The target is a YCII-related domain-containing protein, or possibly one domain of it.

Target sequence: MFVLELSYTAPLEAVDALLPDHVAWLDGLYEQGVFLASGRKEPREGGVILAVAGDRARIEEITAGDPFVRAGVCAYRVTEFVATKTAPGLERYRETLG

Starting antibody Fv, numbered sequentially along each chain: VH: EVQLVQSGPEVKKPGASIKVSCRASGYTVTNSFLTWVRQAPGQGLEWMGWILPGKGSFNSAQKFQGRVTMTTDTSTSTAYMEVRSLRSDDTAVYYCARNVTTSYPTYIKEYWGQGTLVTVSS VL: DIVMTQSPLSLPVTLGQPASISCRSSRGLSSSNGSSRLNWFQQRPGQSPRRLIHNVSNRLSGVPDRFSGSGSRTDFTLKISRVEAEDVGVYYCMQTGHKYSTFGQGTKVEIK

Modelled complex:
């Protein structure tokens, strides 16, 4: 499982101009079952995405396709973790240590 | 490797226009966020504006609105910045900068052109 | 426009010693939620500028870890933990939290 943290590197007006494209990209990955949850960071310095499918190479390829990344207005930091515990109702995402 | 190559130095008279070019070489920078900055001789940096080539979105410093035009030609990976109605206080080195995202890991690199000296004198 | 005021304007430093540059904005740089859109740039003699830090404390790729940024709201600091000869140049803060971005006036770092 992966935490995708994005940080804006351009003025918010430039980010906002791309926001509809970014949302469309998110929707596509939600439809594929890759993303579980996402949201805006508080304070508004970027966003966070929880990815539940793929390996690191696939996740990095996915982030390269983000319209924010293609336009050079953000950077991602990708953290992989083993989700050994989940909330009730999310047991299908539970992982085991090898 | 990404390189930004700007047009050569120019001397202009007051009232003329200047169009500075900034050409990118290397992968996939045609739609990337681009900033223009200038620096008068012996002075600090002054932000002029930015453009998103793919969206056509832009902004410029209030002092330049009405006489600065920023455009791009994505087929040649070239950005242009035109300053009209030049004054002697427009004498400066003009820089372009682009942000490019790399893929291992995904992060931003920022590339700068070499600068273009524009001298406005009568 | 937001005025960015740097201090000091000239900073002679000893090789291997720490250095600190202050940047103050005329208004808070963050939205109502406290975020800060402050950047630091370096311009070595005869060279184009380069960005060192974005969003107060985030180093760009290839920037040595001896550079660090901190601060919030109106008061920001760039630190160099151990000054090296290649750190000579002029350092600028720049805000992008307002509609019109602005640079500070610059701090000239030189070896004494």
């Amino acid at each position: 499982m992966f935490v995708l943290e994005l940080s804006y590197t351009a003025p918010l007006e430039a980010v906002d101009a791309l926001l509809p494209d970014h949302v469309a990209w998110l929707d596509g990955l939600y439809e594929q079952g890759v993303f579980l949850a996402s949201g805006r960071k508080e304070p508004r310095e970027g966003g966070v995405i929880l990815a539940v499918a793929g390996d690191r190479a696939r996740i990095e390829e996915i982030t390269a396709g983000d319209p924010f990344v293609r336009a050079g207005v953000c950077a991602y930091r990708v953290t992989e973790f083993v989700a050994t515990k989940t909330a009730p109702g999310l047991e299908r995402y539970r992982e085991t240590l090898g | 490797e990404v390189q930004l190559v700007q047009s050569g130095p120019e001397v202009k008279k007051p009232g003329a226009s200047i169009k500075v070019s900034c050409r990118a070489s290397g992968y996939t920078v045609t739609n990337s966020f681009l900033t223009w900055v200038r620096q008068a001789p012996g002075q600090g940096l002054e932000w002029m504006g930015w453009i998103l080539p793919g969206k056509g979105s832009f902004n410029s410093a209030q002092k330049f609105q009405g006489r600065v035009t920023m455009t791009t030609d994505t087929s040649t990976s070239t950005a242009y910045m035109e300053v009209r109605s030049l004054r002697s206080d427009d004498t400066a080195v003009y820089y372009c900068a682009r942000n490019v995202t790399t893929s291992y890991p995904t992060y931003i690199k920022e590339y700068w052109g070499q600068g273009t000296l524009v001298t406005v004198s009568s | 426009d937001i005025v960015m005021t740097q201090s000091p304007l000239s900073l002679p430093v000893t090789l291997g010693q720490p250095a600190s540059i202050s940047c103050r904005s005329s208004r808070g740089l963050s939205s109502s939620n406290g975020s800060s859109r402050l950047n630091w740039f370096q311009q070595r003699p005869g060279q184009s500028p380069r960005r060192l830090i974005h969003n107060v404390s985030n180093r760009l790729s290839g920037v040595p870890d001896r550079f660090s940024g901190s601060g919030s709201r109106t008061d920001f600091t760039l630190k160099i933990s151990r000054v090296e000869a290649e750190d000579v140049g002029v350092y600028y803060c720049m805000q992008t939290g307002h509609k019109y971005s602005t640079f500070g006036q610059g701090t000239k770092v030189e070896i004494k």

All structures and binding changes here are computed from modelled interfaces, and none is measured.

The first step makes heavy-chain L52Y, S57Y and S103H, which together lower predicted binding. In CDR-H2, L52 lies against the target's helical A14 and L18. Tyrosine keeps these contacts, reaches A71 and V73, and hydrogen-bonds to the A14 backbone. Y57 settles on target A17 and H103 on target A64, while heavy-chain I108 loses target G72. The mostly added contacts do not explain the decline, and we keep the starting design.

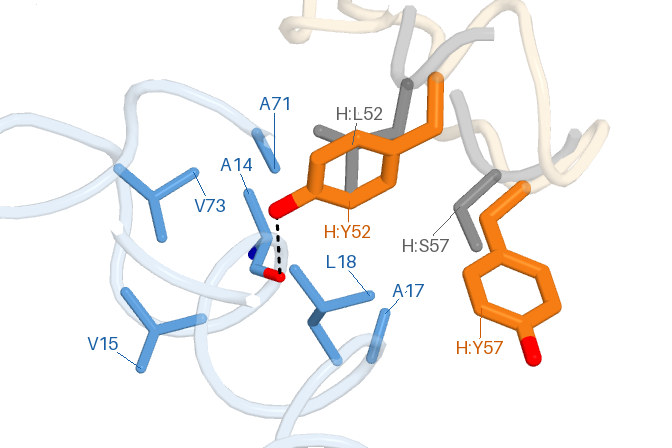
Heavy-chain L52Y and S57Y near target A14, A17, L18, A71 and V73, with old side chains gray, new ones orange and target residues blue. Each close-up shows one of several predicted models, with close polar atoms joined by dashes; the text follows the consensus of the predictions, so the two can differ.

The binder is next altered by heavy-chain S103V and Y107S with light-chain R37I. Its modelled grip stays about as it was. R37, in CDR-L1, gives up its contact with target Y8 and its hydrogen bond to the A10 backbone, and S107 has no steady partner. Meanwhile V103 meets target A64 and light-chain S35 gains a backbone hydrogen bond with target R44. Gains may offset losses, and the set is not kept.

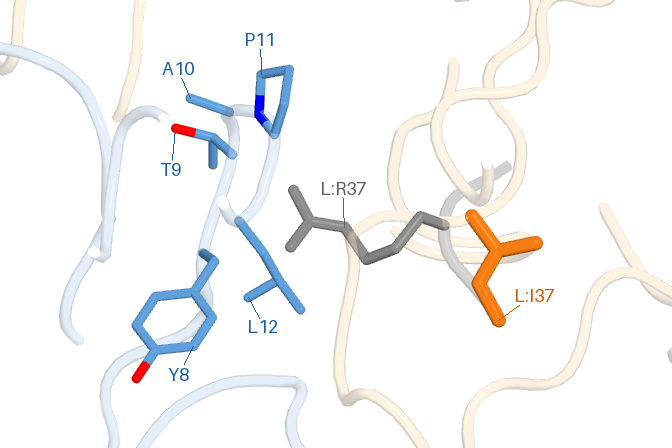
Light-chain R37I beside target Y8, T9, A10, P11 and L12.

Heavy-chain S103V alone is expected to leave affinity essentially intact. This CDR-H3 serine only grazes target E60, whereas valine rests on A64. A nonpolar side chain suits alanine, but heavy-chain I108 slips off target G72, and with no net benefit the serine stays.

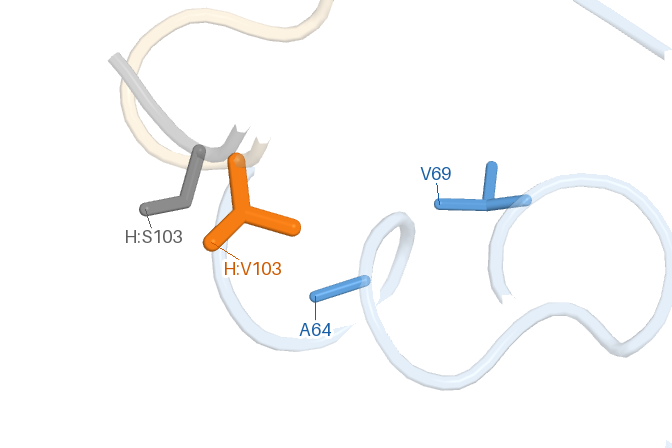
Heavy-chain S103V with target A64 and V69.

Here heavy-chain T101E and I108V with light-chain T96V keep predicted binding steady. E101 touches target A64 and V69 but lacks threonine's hydrogen bond to the V69 backbone. The shorter V108 covers target V69 and G72 in place of T9 and the stretch from G72 to A75, and V96 leaves target P11. The interface seems to tolerate this rearrangement, but we do not adopt it.

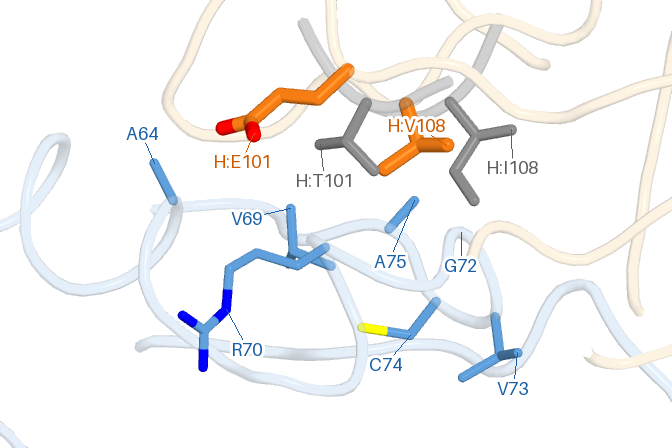
Heavy-chain I108V and T101E near target A64, V69 and G72 through A75.

The binder is altered by heavy-chain S57G and Y104V with light-chain S101P, and its predicted grip loosens. G57 and P101 lose faint contacts with target A17 and P11 respectively, while position 104 skims target E60 with either side chain. Such small differences do not explain the result, and the set is dropped.

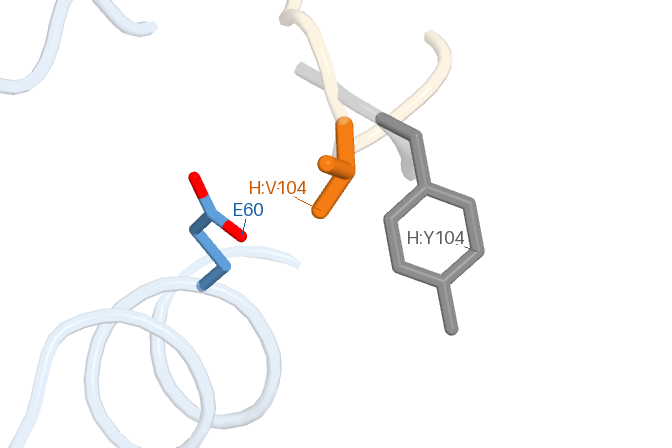
Heavy-chain Y104V beside target E60.

Light-chain S36I is expected to leave affinity about the same. Both side chains merely brush target E45, so the added nonpolar bulk finds little to cover. Heavy-chain N59 loses its hydrogen bond to target E13, and heavy-chain I108 its contact with target T9, at no evident cost. The starting design remains the best design so far.

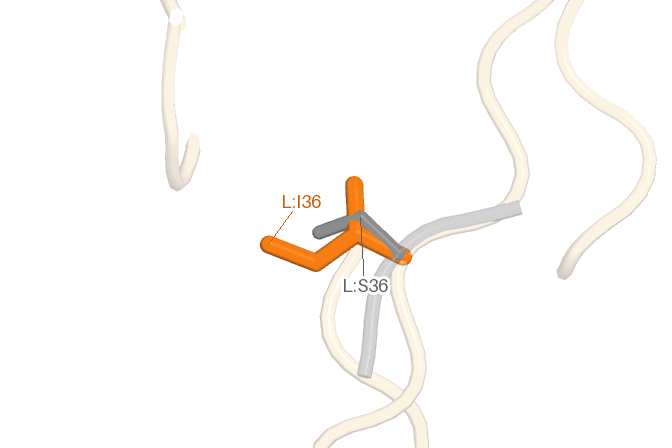
Light-chain S36I, with no target residue near enough to be drawn.

Here heavy-chain T101P raises predicted binding. Threonine touches target V69 and hydrogen-bonds to its backbone. Proline gives this up and lies against neighbouring R70, while heavy-chain S32 gains contact with target A71. Proline restricts the backbone, so it may hold CDR-H3 in a shape that fits this helix. We carry it forward in the best design so far.

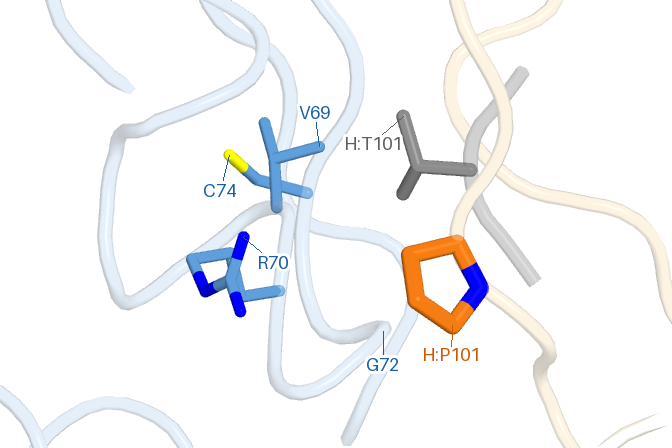
Heavy-chain T101P with target V69, R70, G72 and C74.

The binder is then altered by heavy-chain P105I, and its modelled grip weakens. P105, in CDR-H3, only just reaches target Y76. Isoleucine meets target E60, T63 and A64 and forms a backbone hydrogen bond with Y76, but heavy-chain Y104 loses target E60. Proline may be worth more for shaping the loop than isoleucine is for its contacts, and P105 stays.

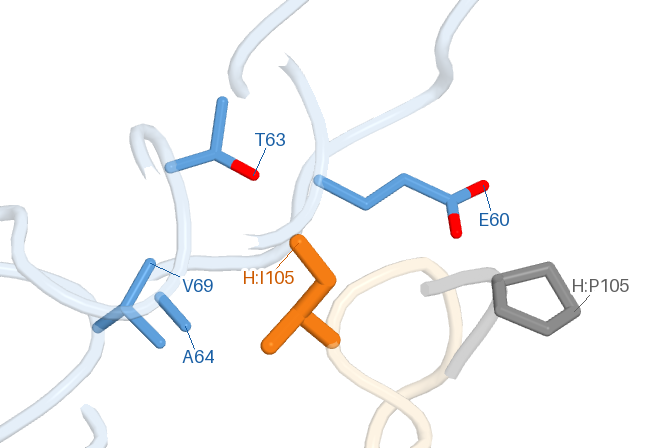
Heavy-chain P105I near target E60, T63 and A64, with the old binder laid onto the new pose.

Heavy-chain L52V is expected to leave affinity much as it is. Valine covers target A14 and L18 just as leucine does, suggesting that either aliphatic side chain serves this nonpolar helix face. We retain leucine.

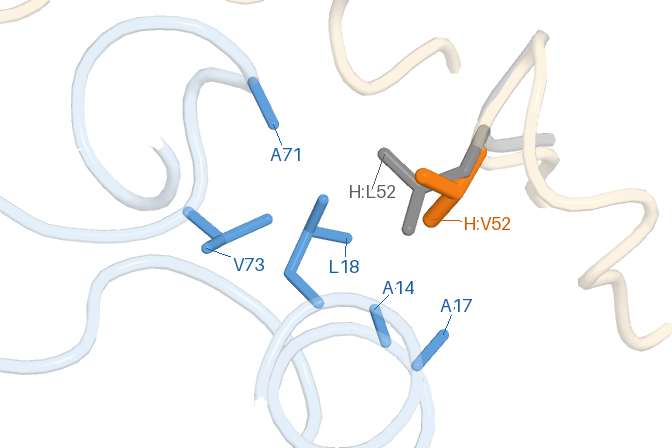
Heavy-chain L52V against target A14 and L18.

Here heavy-chain G54S and T106S with light-chain S35P raise predicted binding. S54 comes lightly against target L18 and A71, where glycine has no steady contact, and position 106 stays marginal at target A75. The clearest change is in CDR-L1, where S35 only skims target P43 and E45 but proline nestles against P43, R44 and E45. A rigid ring plausibly suits this loop, although no substitution is tested separately. All three join the best design so far.

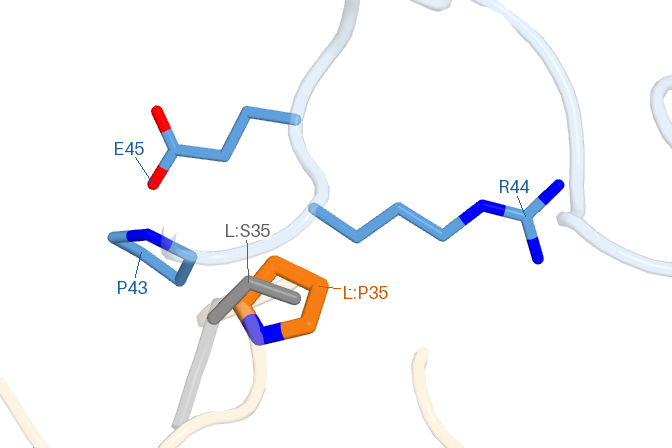
Light-chain S35P beside target P43, R44 and E45.

The binder is altered by heavy-chain F33I, and its predicted grip loosens sharply. In CDR-H1, F33 spans target A10, P11, A14 and V73 and makes a backbone hydrogen bond with A71. Isoleucine preserves that bond and the V73 contact but loses the rest, and heavy-chain L52 also leaves target A14. The broad aromatic ring appears to fill a nonpolar patch that isoleucine cannot, so F33 stays.

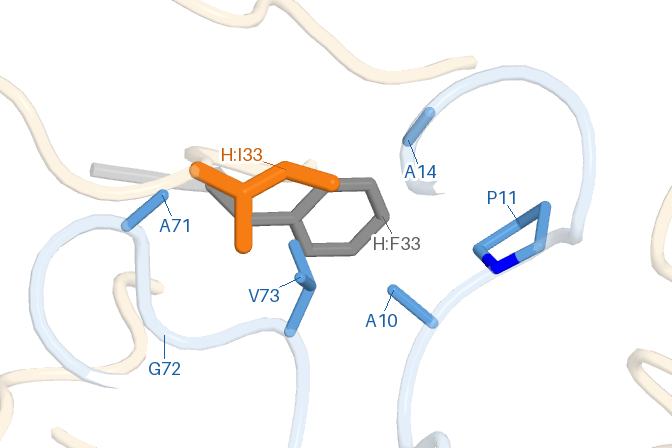
Heavy-chain F33I among target A10, P11, A14, A71 and V73.

Heavy-chain P105I, now made in the updated binder, is expected to lower affinity greatly. Isoleucine again trades a glancing contact with target Y76 for E60 and T63, and heavy-chain Y104 again loses target E60. This time heavy-chain Y107 also loses its packing and hydrogen bond with target T63. Isoleucine seems to displace its neighbours from the helix, and we discard it.

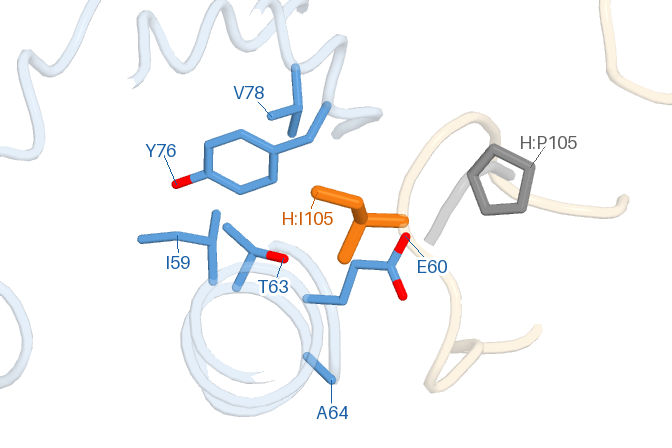
Heavy-chain P105I near target E60, T63 and Y76, with the old binder laid onto the new pose.

Here heavy-chain F33L and P105I with light-chain R37I lower predicted binding. The pose shifts, and L33 retains only the backbone bond with target A71. I105 lies on target T63 and Y76, while heavy-chain Y107 loses its hydrogen bond to T63. At position 37, contact with target Y8 persists and T9 replaces L12. The cost cannot be divided among the three, and none is kept.

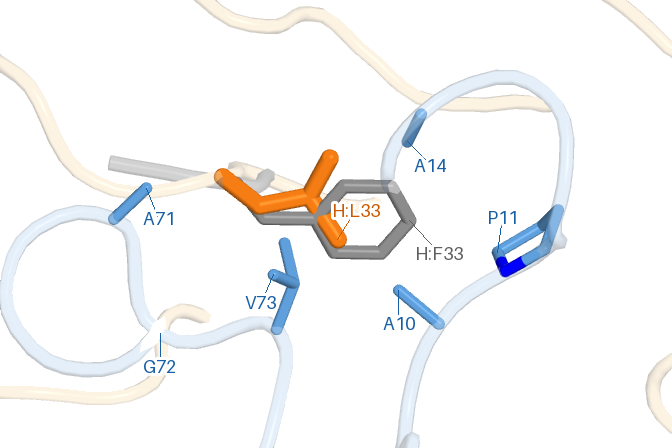
Heavy-chain F33L with target A10, P11, A14, A71 and V73.

The binder is altered by heavy-chain F33L alone, and its modelled grip slackens. The backbone bond with target A71 survives, but the packing on A10, P11, A14 and V73 disappears. Leucine is hydrophobic too, so size and shape probably matter here as well. We keep phenylalanine.

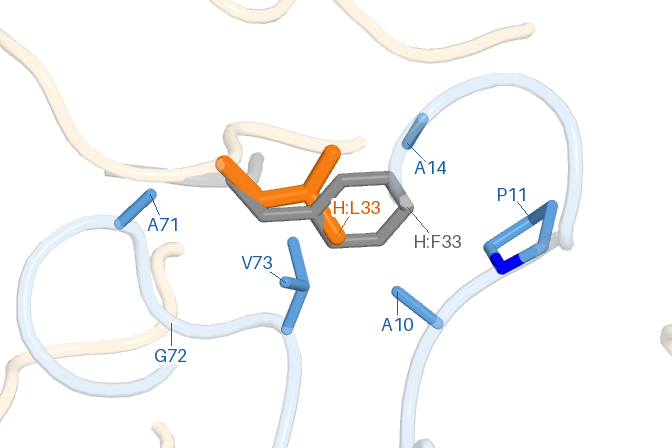
Heavy-chain F33L on its own, near target A10, P11, A14 and V73.

Heavy-chain F33L and S103V with light-chain T96I are expected to lower affinity substantially. L33 sheds the same packing as before, and position 103 has no steady contact with either side chain. I96, in CDR-L3, newly reaches target A10 and P11, but heavy-chain L52 loses target A14 and heavy-chain Y107 loses target A64 and A75. Covering part of the patch from the light chain does not rescue this combination, and it is set aside.

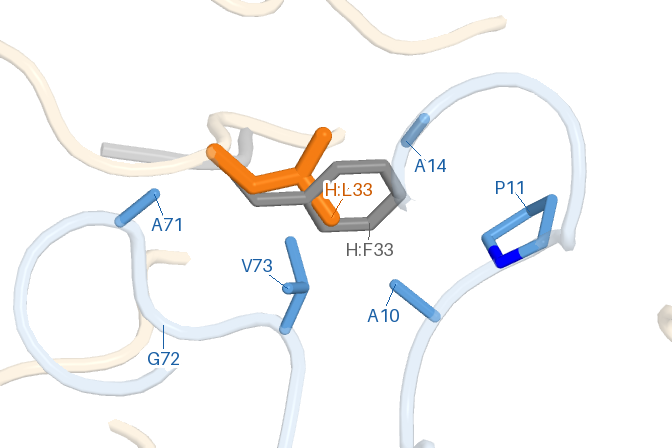
Heavy-chain F33L, from the combined step, facing target A10, P11, A14 and V73.

Here heavy-chain K55L and Y104K with light-chain P35Y lower predicted binding steeply. Leucine keeps lysine's contacts with target A17 and L18 but cannot form its salt bridge with D21. K104 makes no steady contact, despite a charge complementary to target E60, which tyrosine touches. Y35 loses the target loop from P43 to E45. Any of these losses could contribute, and we keep none of the substitutions.

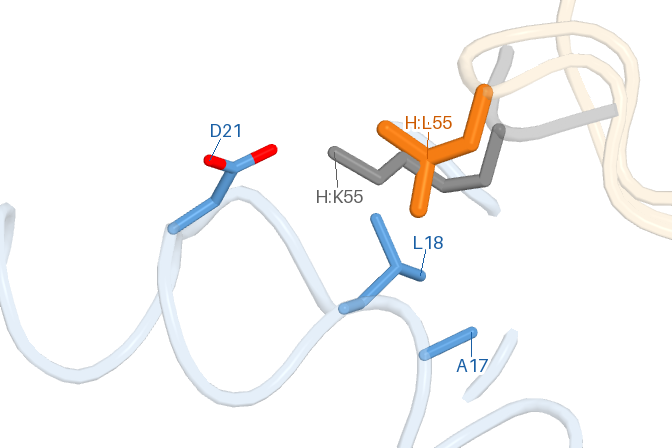
Heavy-chain K55L beside target A17, L18 and D21.

The binder is altered by heavy-chain S32G, and its predicted grip becomes far weaker. Serine rests on target A71, which glycine hardly reaches. Further away, heavy-chain K55 loses target A17 and heavy-chain Y107 loses its packing and hydrogen bond with target T63. Glycine's flexibility may unsettle CDR-H1 next to F33 and alter how the other loops sit. S32 stays.

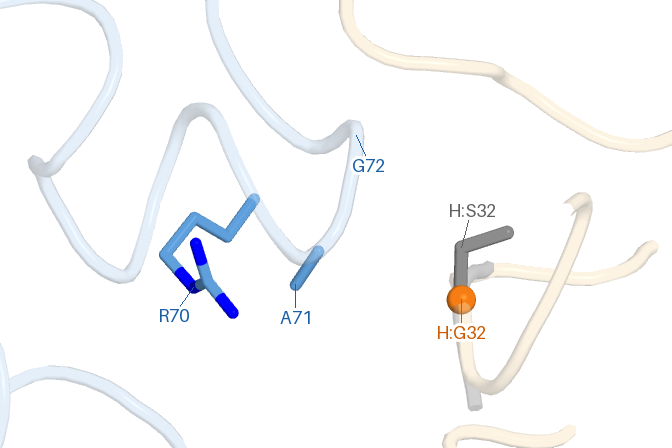
Heavy-chain S32G near target R70, A71 and G72.

The best design overall carries heavy-chain G54S, T101P and T106S with light-chain S35P. It is predicted to bind far better than the starting design, and its interface is modelled with confidence.

Final sequence: VH: EVQLVQSGPEVKKPGASIKVSCRASGYTVTNSFLTWVRQAPGQGLEWMGWILPSKGSFNSAQKFQGRVTMTTDTSTSTAYMEVRSLRSDDTAVYYCARNVPTSYPSYIKEYWGQGTLVTVSS VL: DIVMTQSPLSLPVTLGQPASISCRSSRGLSSSNGPSRLNWFQQRPGQSPRRLIHNVSNRLSGVPDRFSGSGSRTDFTLKISRVEAEDVGVYYCMQTGHKYSTFGQGTKVEIK

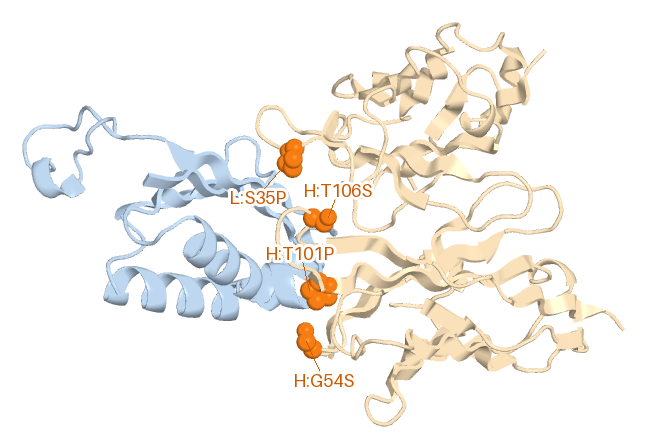
The final complex, with the target pale blue, the binder pale orange and side chains that differ from the start as orange spheres.

The predictions favor a binder that covers the target's nonpolar patch of A10, P11, A14 and V73 with phenylalanine at heavy-chain 33, and that has serine at heavy-chain 32 against target A71. Along the target helix bearing A14 and L18, they accept leucine or valine at heavy-chain 52. Lysine at heavy-chain 55 supplies a positive charge for target D21, although its value is not tested alone.

In CDR-H3 they favor proline at heavy-chain 101, against target R70, and at 105, where it seems to keep heavy-chain Y104 on target E60 and Y107 on target T63. Heavy-chain I108 covers target G72 to C74. On the light chain, proline at 35 fits target P43 to E45 as part of a favored set, while R37, H54 and N55 gather around target Y8.

The substitutions to avoid, by these predictions, are leucine or isoleucine at heavy-chain 33, glycine at 32 and isoleucine at 105. Added contacts alone are a poor guide to modelled binding, so check whether a new side chain leaves its neighbours in place.